Side-chain edits in a minibinder against a MIP18 family-like protein

The starting design is a 63-residue minibinder that lays two helices and an N-terminal loop against a MIP18 family-like domain-containing protein from Thermococci. All structures and outcomes here are computed predictions, untested by experiment.

Target sequence: MGRREILELLKSVKNPFTDMDIVSEGLVTKVEVDEVENKVRIYVAFARHTPPHPFVMAVNWPLQAKIVRDMVKVLEDKVGYLEILDDTTLQRYYPLNDEE

Starting binder: SPPLFSAREKRLTLDEIKRGFPLYVRDLREDGARTGKPDEEVEREIQAARLLKSRTMDFVRQN

A model of the two together, with the target as the first chain:
């Protein structure tokens, strides 16, 4: 599956705060595809739009979690491996608890 | 900062938002004073915080 097809699937995922899809809004900033291994890594602009204050982080948390869950739902059956990272901090939002 | 949803999705309540918002506004004003930020910029940050509070309360009510 190529980058274009992945972006089209991600356009079905909405940001509940803005009611815009996460691609048109610019939340998805990079998609890396290994078509041979069917591995996909997606970068999202969460941290740079979330000032590091406890209140701001806490109120954005359920929204960001929902967006990640929705991204996984539209992609999980279409790719062999999926990773979702922050585009600034590189922290991993998906998968969790998958490292040994 | 570590991710807030790294292990489990926490349930945010309307009370937590209502209690936390005035403390955040206070912190914005204190930071602005400490760093010499123009009053207009601090007020814009406070208005952005009001919008964030309103959107988050709506999200919690629906979810």
């Amino acid at each position: 599956m190529g980058r274009r097809e992945i972006l089209e699937l991600l356009k079905s995922v909405k940001n509940p705060f803005t009611d815009m899809d996460i691609v048109s809004e610019g939340l998805v900033t990079k998609v890396e595809v290994d078509e041979v291994e069917n591995k996909v890594r997606i970068y999202v602009a969460f941290a740079r739009h979330t000032p590091p204050h406890p209140f701001v982080m806490a109120v954005n948390w359920p929204l960001q979690a929902k967006i990640v869950r929705d991204m996984v739902k539209v992609l999980e059956d279409k790719v062999g491996y999926l990773e979702i990272l922050d585009d600034t901090t590189l922290q991993r939002y998906y998968p969790l608890n998958d490292e040994e | 900062s570590p991710p807030l949803f790294s292990a489990r999705e926490k349930r945010l309540t309307l009370d937590e938002i209502k209690r936390g918002f005035p403390l955040y506004v206070r912190d914005l004003r204190e930071d602005g004073a400490r760093t010499g930020k123009p009053d207009e910029e601090v007020e814009r940050e406070i208005q952005a915080a009001r919008l964030l509070k309103s959107r988050t309360m709506d999200f919690v009510r629906q979810n």

In the binder's loop, Leu4 and Phe5 meet target Trp61. Helix 1 sets Ile17, Phe21 and Tyr24 against target Phe55, while helix 2 brings Leu52, Arg55 and Phe59 to target Phe17. Each mutant is made from, and compared with, the current lead, initially this design.

Methionine in place of Ala7, with leucine in place of Arg55, is expected to hurt. Ala7, early in helix 1, only grazes target Leu96, whereas methionine also reaches Trp61, Ala65 and Val68. The binder shifts and its Phe5 loses the latter two, suggesting competition for one surface. Leu55 retains target Phe17.

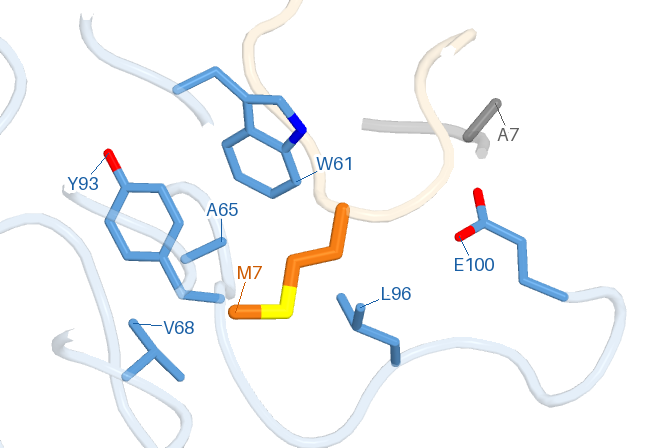
Methionine (orange) in place of Ala7 (gray) near target Trp61, Ala65 and Val68 (blue), with the old binder overlaid on the new pose. Here and below, any dashes link polar atoms that lie close in one sampled model; the text follows the consensus of the predictions, so the two can differ.

Glutamate in place of Phe5 and leucine in place of Lys10 are expected to make little difference. Phe5's contacts around target Trp61 and Tyr93 vanish, and neither new residue steadily touches the target. The binder resettles, with Pro3 reaching target Ala65 and Ile17 reaching target Ala58, which may compensate. The current lead stays.

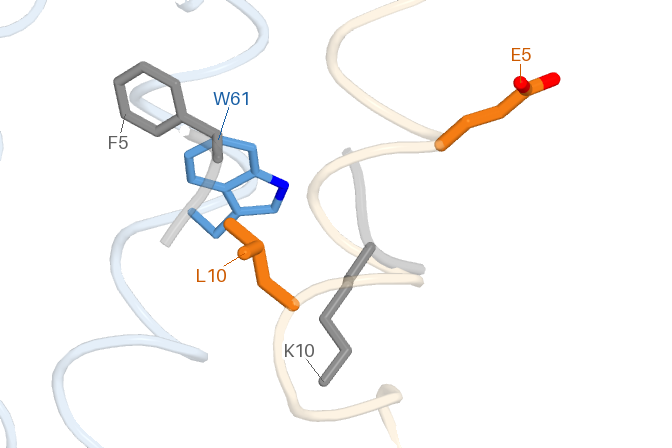
Glutamate in place of Phe5 and leucine in place of Lys10 near target Trp61, with the old binder overlaid on the new pose.

Methionine in place of Ser6, together with lysine in place of Asn63, is expected to hurt. The loop methionine finds target Trp61, while the terminal lysine gives up a marginal contact with target Lys66. As the pose moves, binder Phe5 leaves target Gln64, Ala65 and Tyr93, perhaps outweighing the gain.

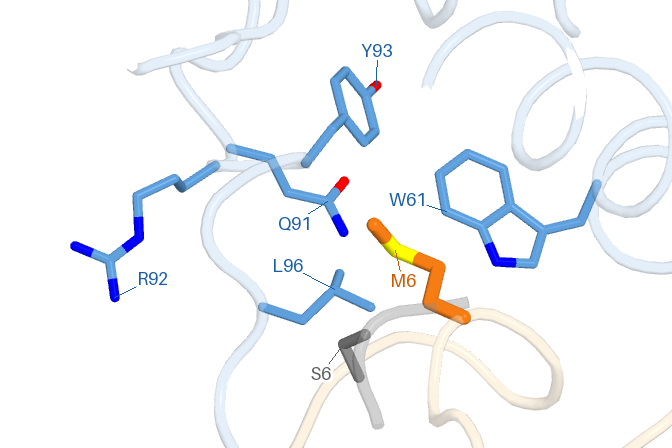
Methionine in place of Ser6, with target Trp61, Tyr93 and Leu96.

A mutant with valine in place of Ser6 and tryptophan in place of Phe59 is expected to hurt. Valine gains target Tyr93, but tryptophan holds only target Phe17 and Pro62, losing Pro16, Leu63 and Lys66. The larger ring may fit this patch less well.

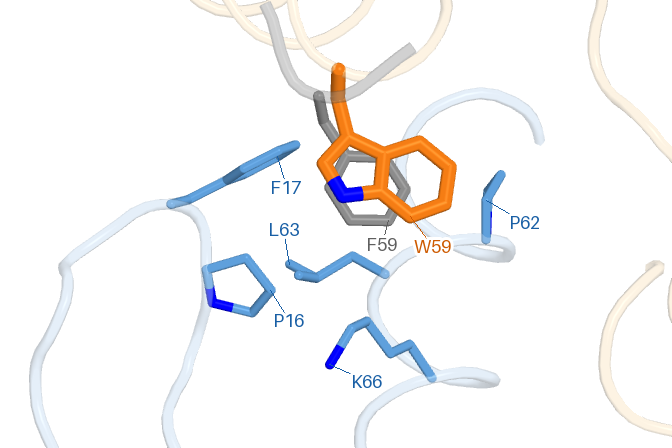
Tryptophan in place of Phe59, with target Pro16, Phe17, Pro62, Leu63 and Lys66.

Phenylalanine in place of Leu12 and glutamine in place of Phe21 are expected to hurt badly. The binder can no longer be placed with confidence. In helix 1, Leu12 originally meets target Val59 and Pro62, and Phe21 covers target Phe55. Crowding the first site or putting a polar amide at the second could be responsible.

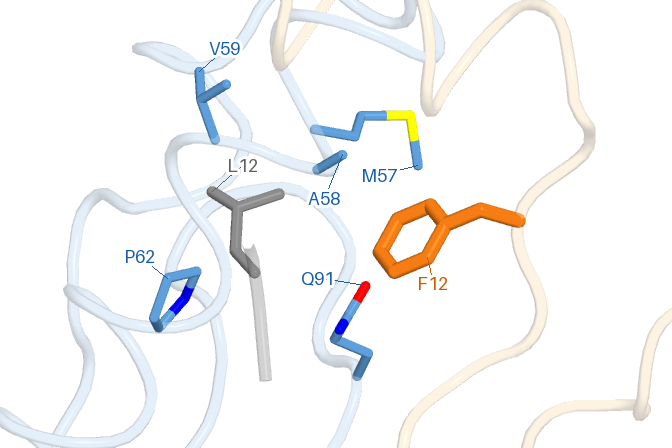
Phenylalanine in place of Leu12, overlaid on the earlier pose near target Val59 and Pro62.

Aspartate in place of Lys10, glutamate in place of Phe21 and histidine in place of Arg55 are expected to hurt greatly. No reliable arrangement emerges. A carboxylate is plausibly a poor substitute for the ring beside target Phe55, although the edits near target Trp61 and Phe17 may contribute.

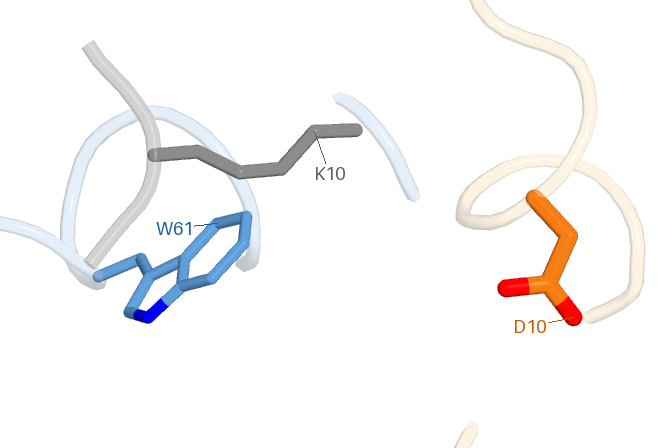
Aspartate in place of Lys10, overlaid on the earlier pose near target Trp61.

Combining asparagine in place of Glu9, glycine in place of Phe21 and isoleucine in place of Leu52 is expected to hurt severely. The binder's position becomes uncertain. Glycine removes the ring facing target Phe55 and can loosen a helix, while isoleucine reshapes the side chain facing target Phe17, Val56 and Val59. These effects cannot be separated.

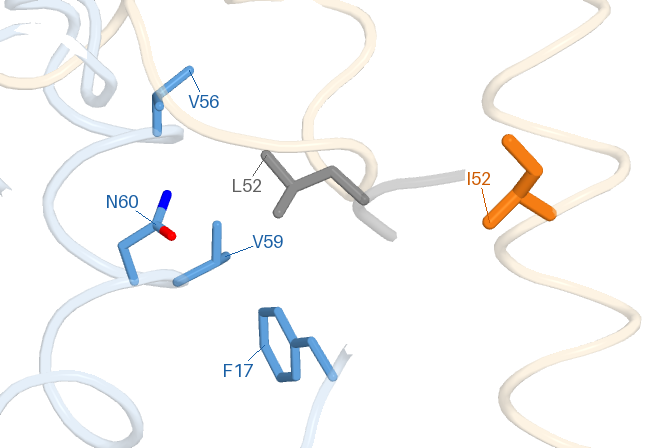
Isoleucine in place of Leu52, overlaid on the earlier pose near target Phe17, Val56 and Val59.

Glutamine in place of Ser6, aspartate in place of Gly20 and valine in place of Leu52 are expected to hurt badly. Without a dependable pose, explanation is tentative: valine may be too short to bridge target Phe17 and Val59 as leucine does, and aspartate adds charge near target Phe55.

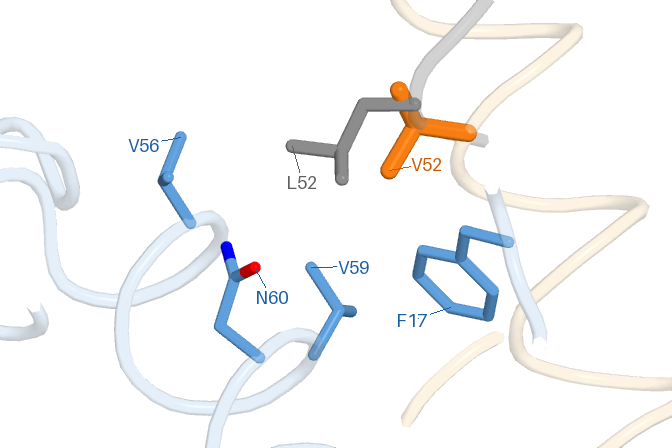
Valine in place of Leu52, with target Phe17, Val56 and Val59.

Lysine in place of Glu9, paired with isoleucine in place of Tyr24, is expected to hurt greatly. The complex has no trustworthy geometry. Tyr24 spans target His53, Phe55 and Val56 in the current lead, and a shorter, branched side chain probably cannot replace its flat ring.

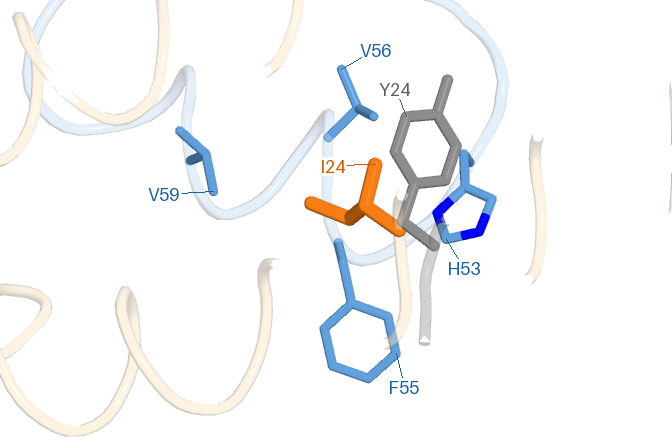
Isoleucine in place of Tyr24, with target His53, Phe55 and Val56.

Isoleucine in place of Tyr24, now with lysine in place of Leu52, is expected to hurt severely. Again the binder finds no convincing placement. Besides the lost ring, a charge replaces leucine among target Phe17, Val56 and Val59, where burying it would probably be costly.

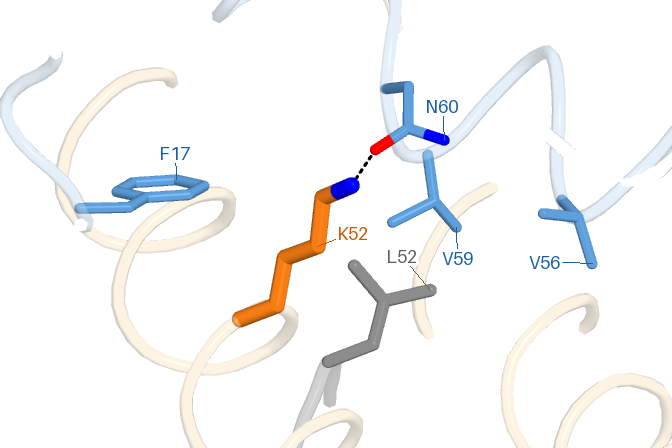
Lysine in place of Leu52, with target Phe17, Val56 and Val59.

Alanine in place of Lys53 and glutamate in place of Asp58 are expected to help greatly. Neither original helix 2 residue steadily touches the target, nor does Glu58, but Ala53 rests against target Phe55. The pose shifts: binder Pro2 and Pro3 form backbone hydrogen bonds to target Arg69, and Leu4 gains target Ala65, while Phe5 leaves target Gln64, Val68 and Tyr93. A methyl group may suit the target's ring better than a long, charged chain, though neither edit is tested alone. This mutant becomes the current lead.

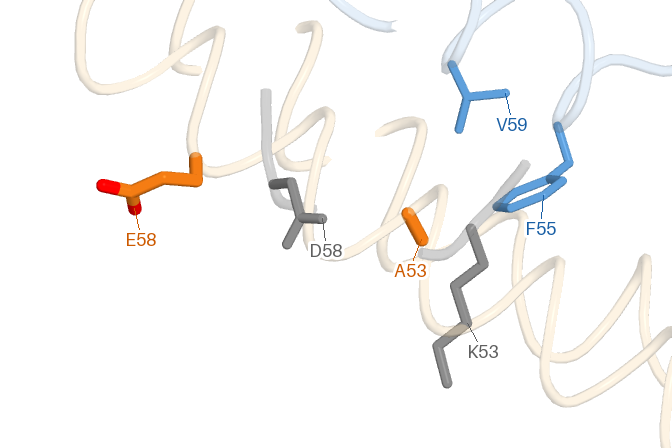
Alanine in place of Lys53 and glutamate in place of Asp58, with target Phe55 and Val59.

Arginine in place of Glu16, phenylalanine in place of Tyr24 and leucine in place of Ser54 are expected to help. Phe24 keeps target His53, Phe55 and Val56, suggesting the hydroxyl is dispensable. Position 16 still only skims target Ala58, and position 54 remains without a steady partner. Binder Thr13 gains target Pro62, while Thr56 loses a hydrogen bond to the backbone of target Val59. These contacts do not clearly explain the gain. All three edits are carried forward.

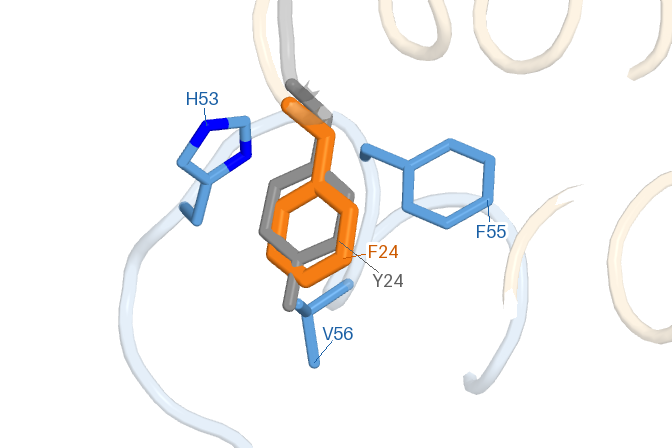
Phenylalanine in place of Tyr24, with target His53, Phe55 and Val56.

Phenylalanine in place of Ile17, with methionine in place of Gly20, is expected to hurt badly. The ring keeps isoleucine's partners, target Ala58 and Val59, and methionine reaches target Pro54 and Phe55. However, binder Phe5 and Glu9 lose target Trp61, and Thr13 loses target Pro62. Extra bulk on helix 1 may lift its beginning away.

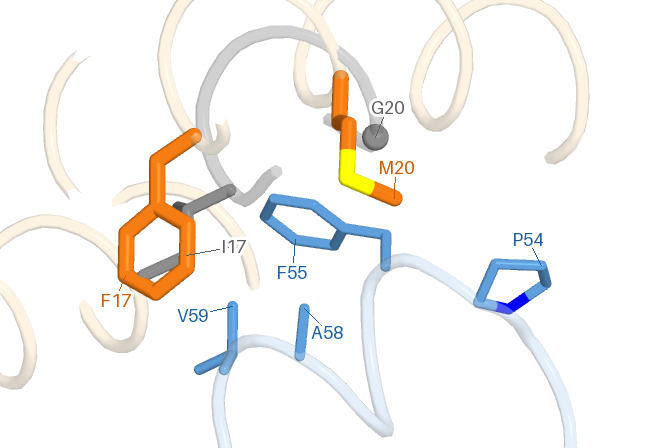
Phenylalanine in place of Ile17 and methionine in place of Gly20, with target Pro54, Phe55, Ala58 and Val59.

Isoleucine in place of Ala49 and tryptophan in place of Phe59 are expected to hurt greatly. Both helix 2 positions keep their partners, but despite gains elsewhere, binder Ala53 loses target Phe55, Phe5 loses target Ala65 and Glu9 loses target Trp61. The larger side chains may disturb the overall fit.

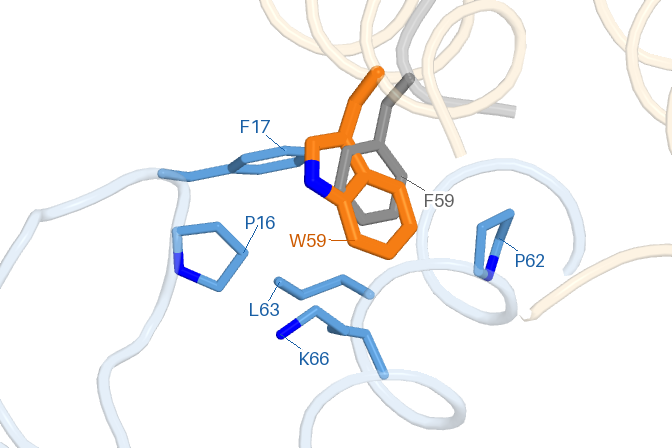
Tryptophan in place of Phe59, with target Pro16, Phe17, Pro62 and Lys66.

Leucine in place of Ile17, tyrosine in place of Phe24 and valine in place of Thr56 are expected to hurt. All keep their partners, and valine adds target Phe17, while binder Thr13 loses target Pro62. The result fits a preference for phenylalanine at position 24, but such similar contacts explain little.

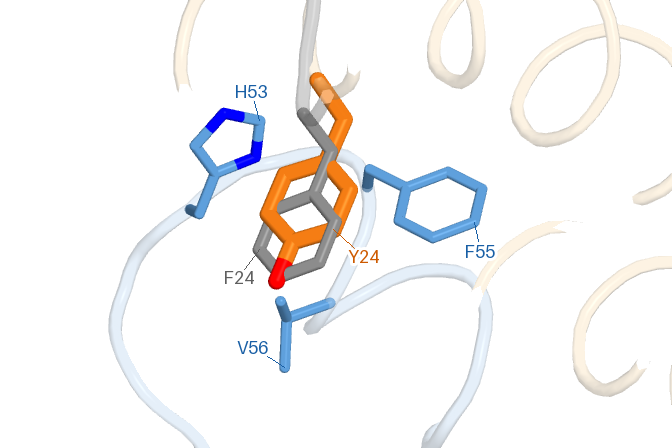
Tyrosine in place of Phe24, with target His53, Phe55 and Val56.

A mutant with alanine in place of Leu4, valine in place of Arg16 and glutamate in place of Arg55 is expected to hurt severely. Leu4 lies along target Ala65, Lys66 and Arg69, whereas alanine merely brushes Arg69. Glutamate loses arginine's packing against target Phe17 and its hydrogen bond to that backbone, which a carboxylate cannot donate. Valine's closer contact with target Ala58 apparently cannot compensate.

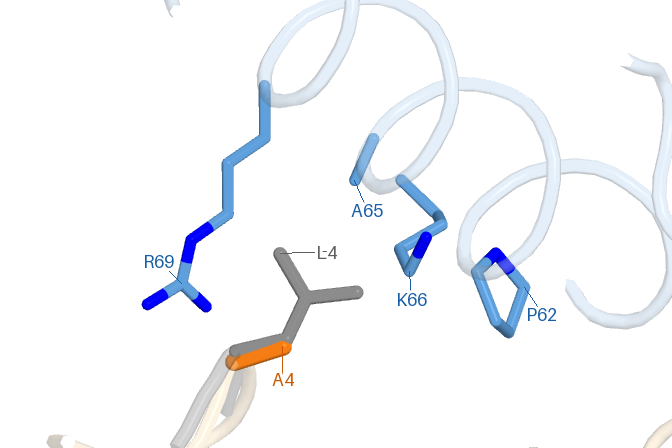
Alanine in place of Leu4, with target Ala65, Lys66 and Arg69.

Isoleucine in place of Phe5 and tyrosine in place of Ile17 are expected to hurt badly. No credible pose results. Phe5 otherwise meets target Trp61, Pro62 and Ala65, but its earlier replacement is tolerated, albeit in a different pose. Suspicion therefore leans toward the bulky tyrosine facing target Ala58 and Val59.

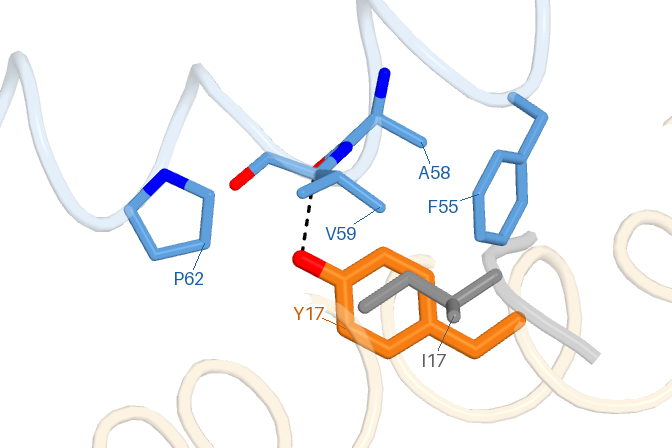
Tyrosine in place of Ile17, with target Phe55, Ala58 and Val59.

Serine in place of both Pro3 and Leu4, with tyrosine in place of Phe21, is expected to be about neutral. Tyr21 keeps a ring against target Phe55. Binder positions 2 and 3 lose their hydrogen bonds to target Arg69, but the Ser4 backbone bonds to it and Glu9 adds a salt bridge, possibly balancing the loss. These edits are not kept.

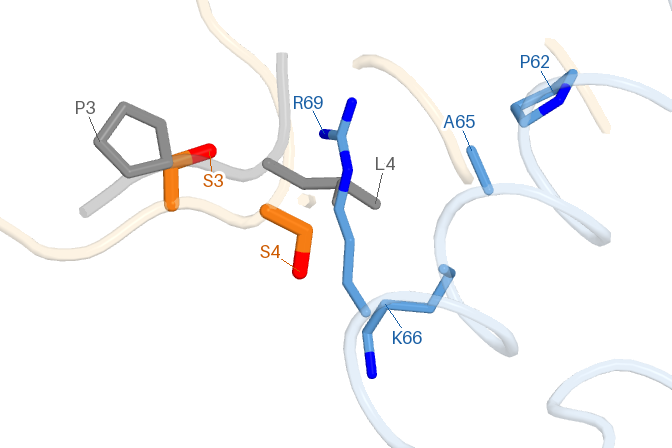
Serine in place of Pro3 and Leu4, with target Ala65, Lys66 and Arg69.

The best design overall carries Arg16, Phe24, Ala53, Leu54 and Glu58. Together these edits are expected to help greatly relative to the start, and the interface is confidently predicted.

Final binder: SPPLFSAREKRLTLDRIKRGFPLFVRDLREDGARTGKPDEEVEREIQAARLLALRTMEFVRQN

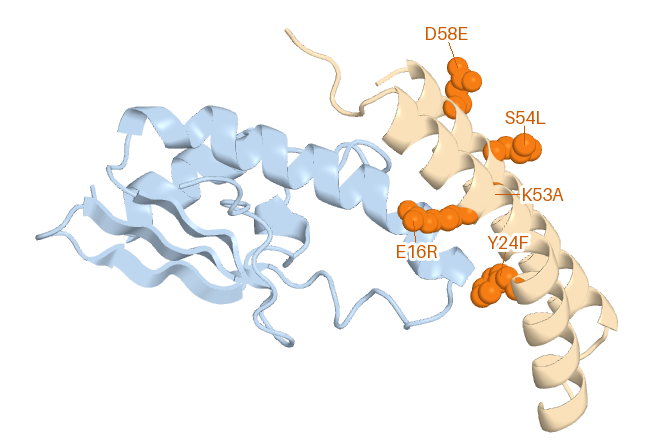
The final complex, with the target pale blue, the binder pale orange and side chains that differ from the start as orange spheres.

The predictions favor a binder that covers the target's nonpolar surface around Phe17, Phe55, Val59 and Pro62 with closely sized side chains. On helix 1, that means aromatic rings at positions 21 and 24 against target Phe55, and isoleucine at 17. On helix 2, it means small residues at 49 and 53, leucine at 52, arginine at 55 to reach the backbone of target Phe17, and phenylalanine at 59. The N-terminal loop appears more adaptable, with more than one way to engage target Arg69.

The predictions disfavor removing the rings at binder positions 21 and 24, placing charge or beta-branching at 52, and adding bulk through aromatics at 17 or tryptophan at 59. Because every mutant combines edits, these preferences remain inferences, but they suggest judging any new contact by what it costs elsewhere in the interface.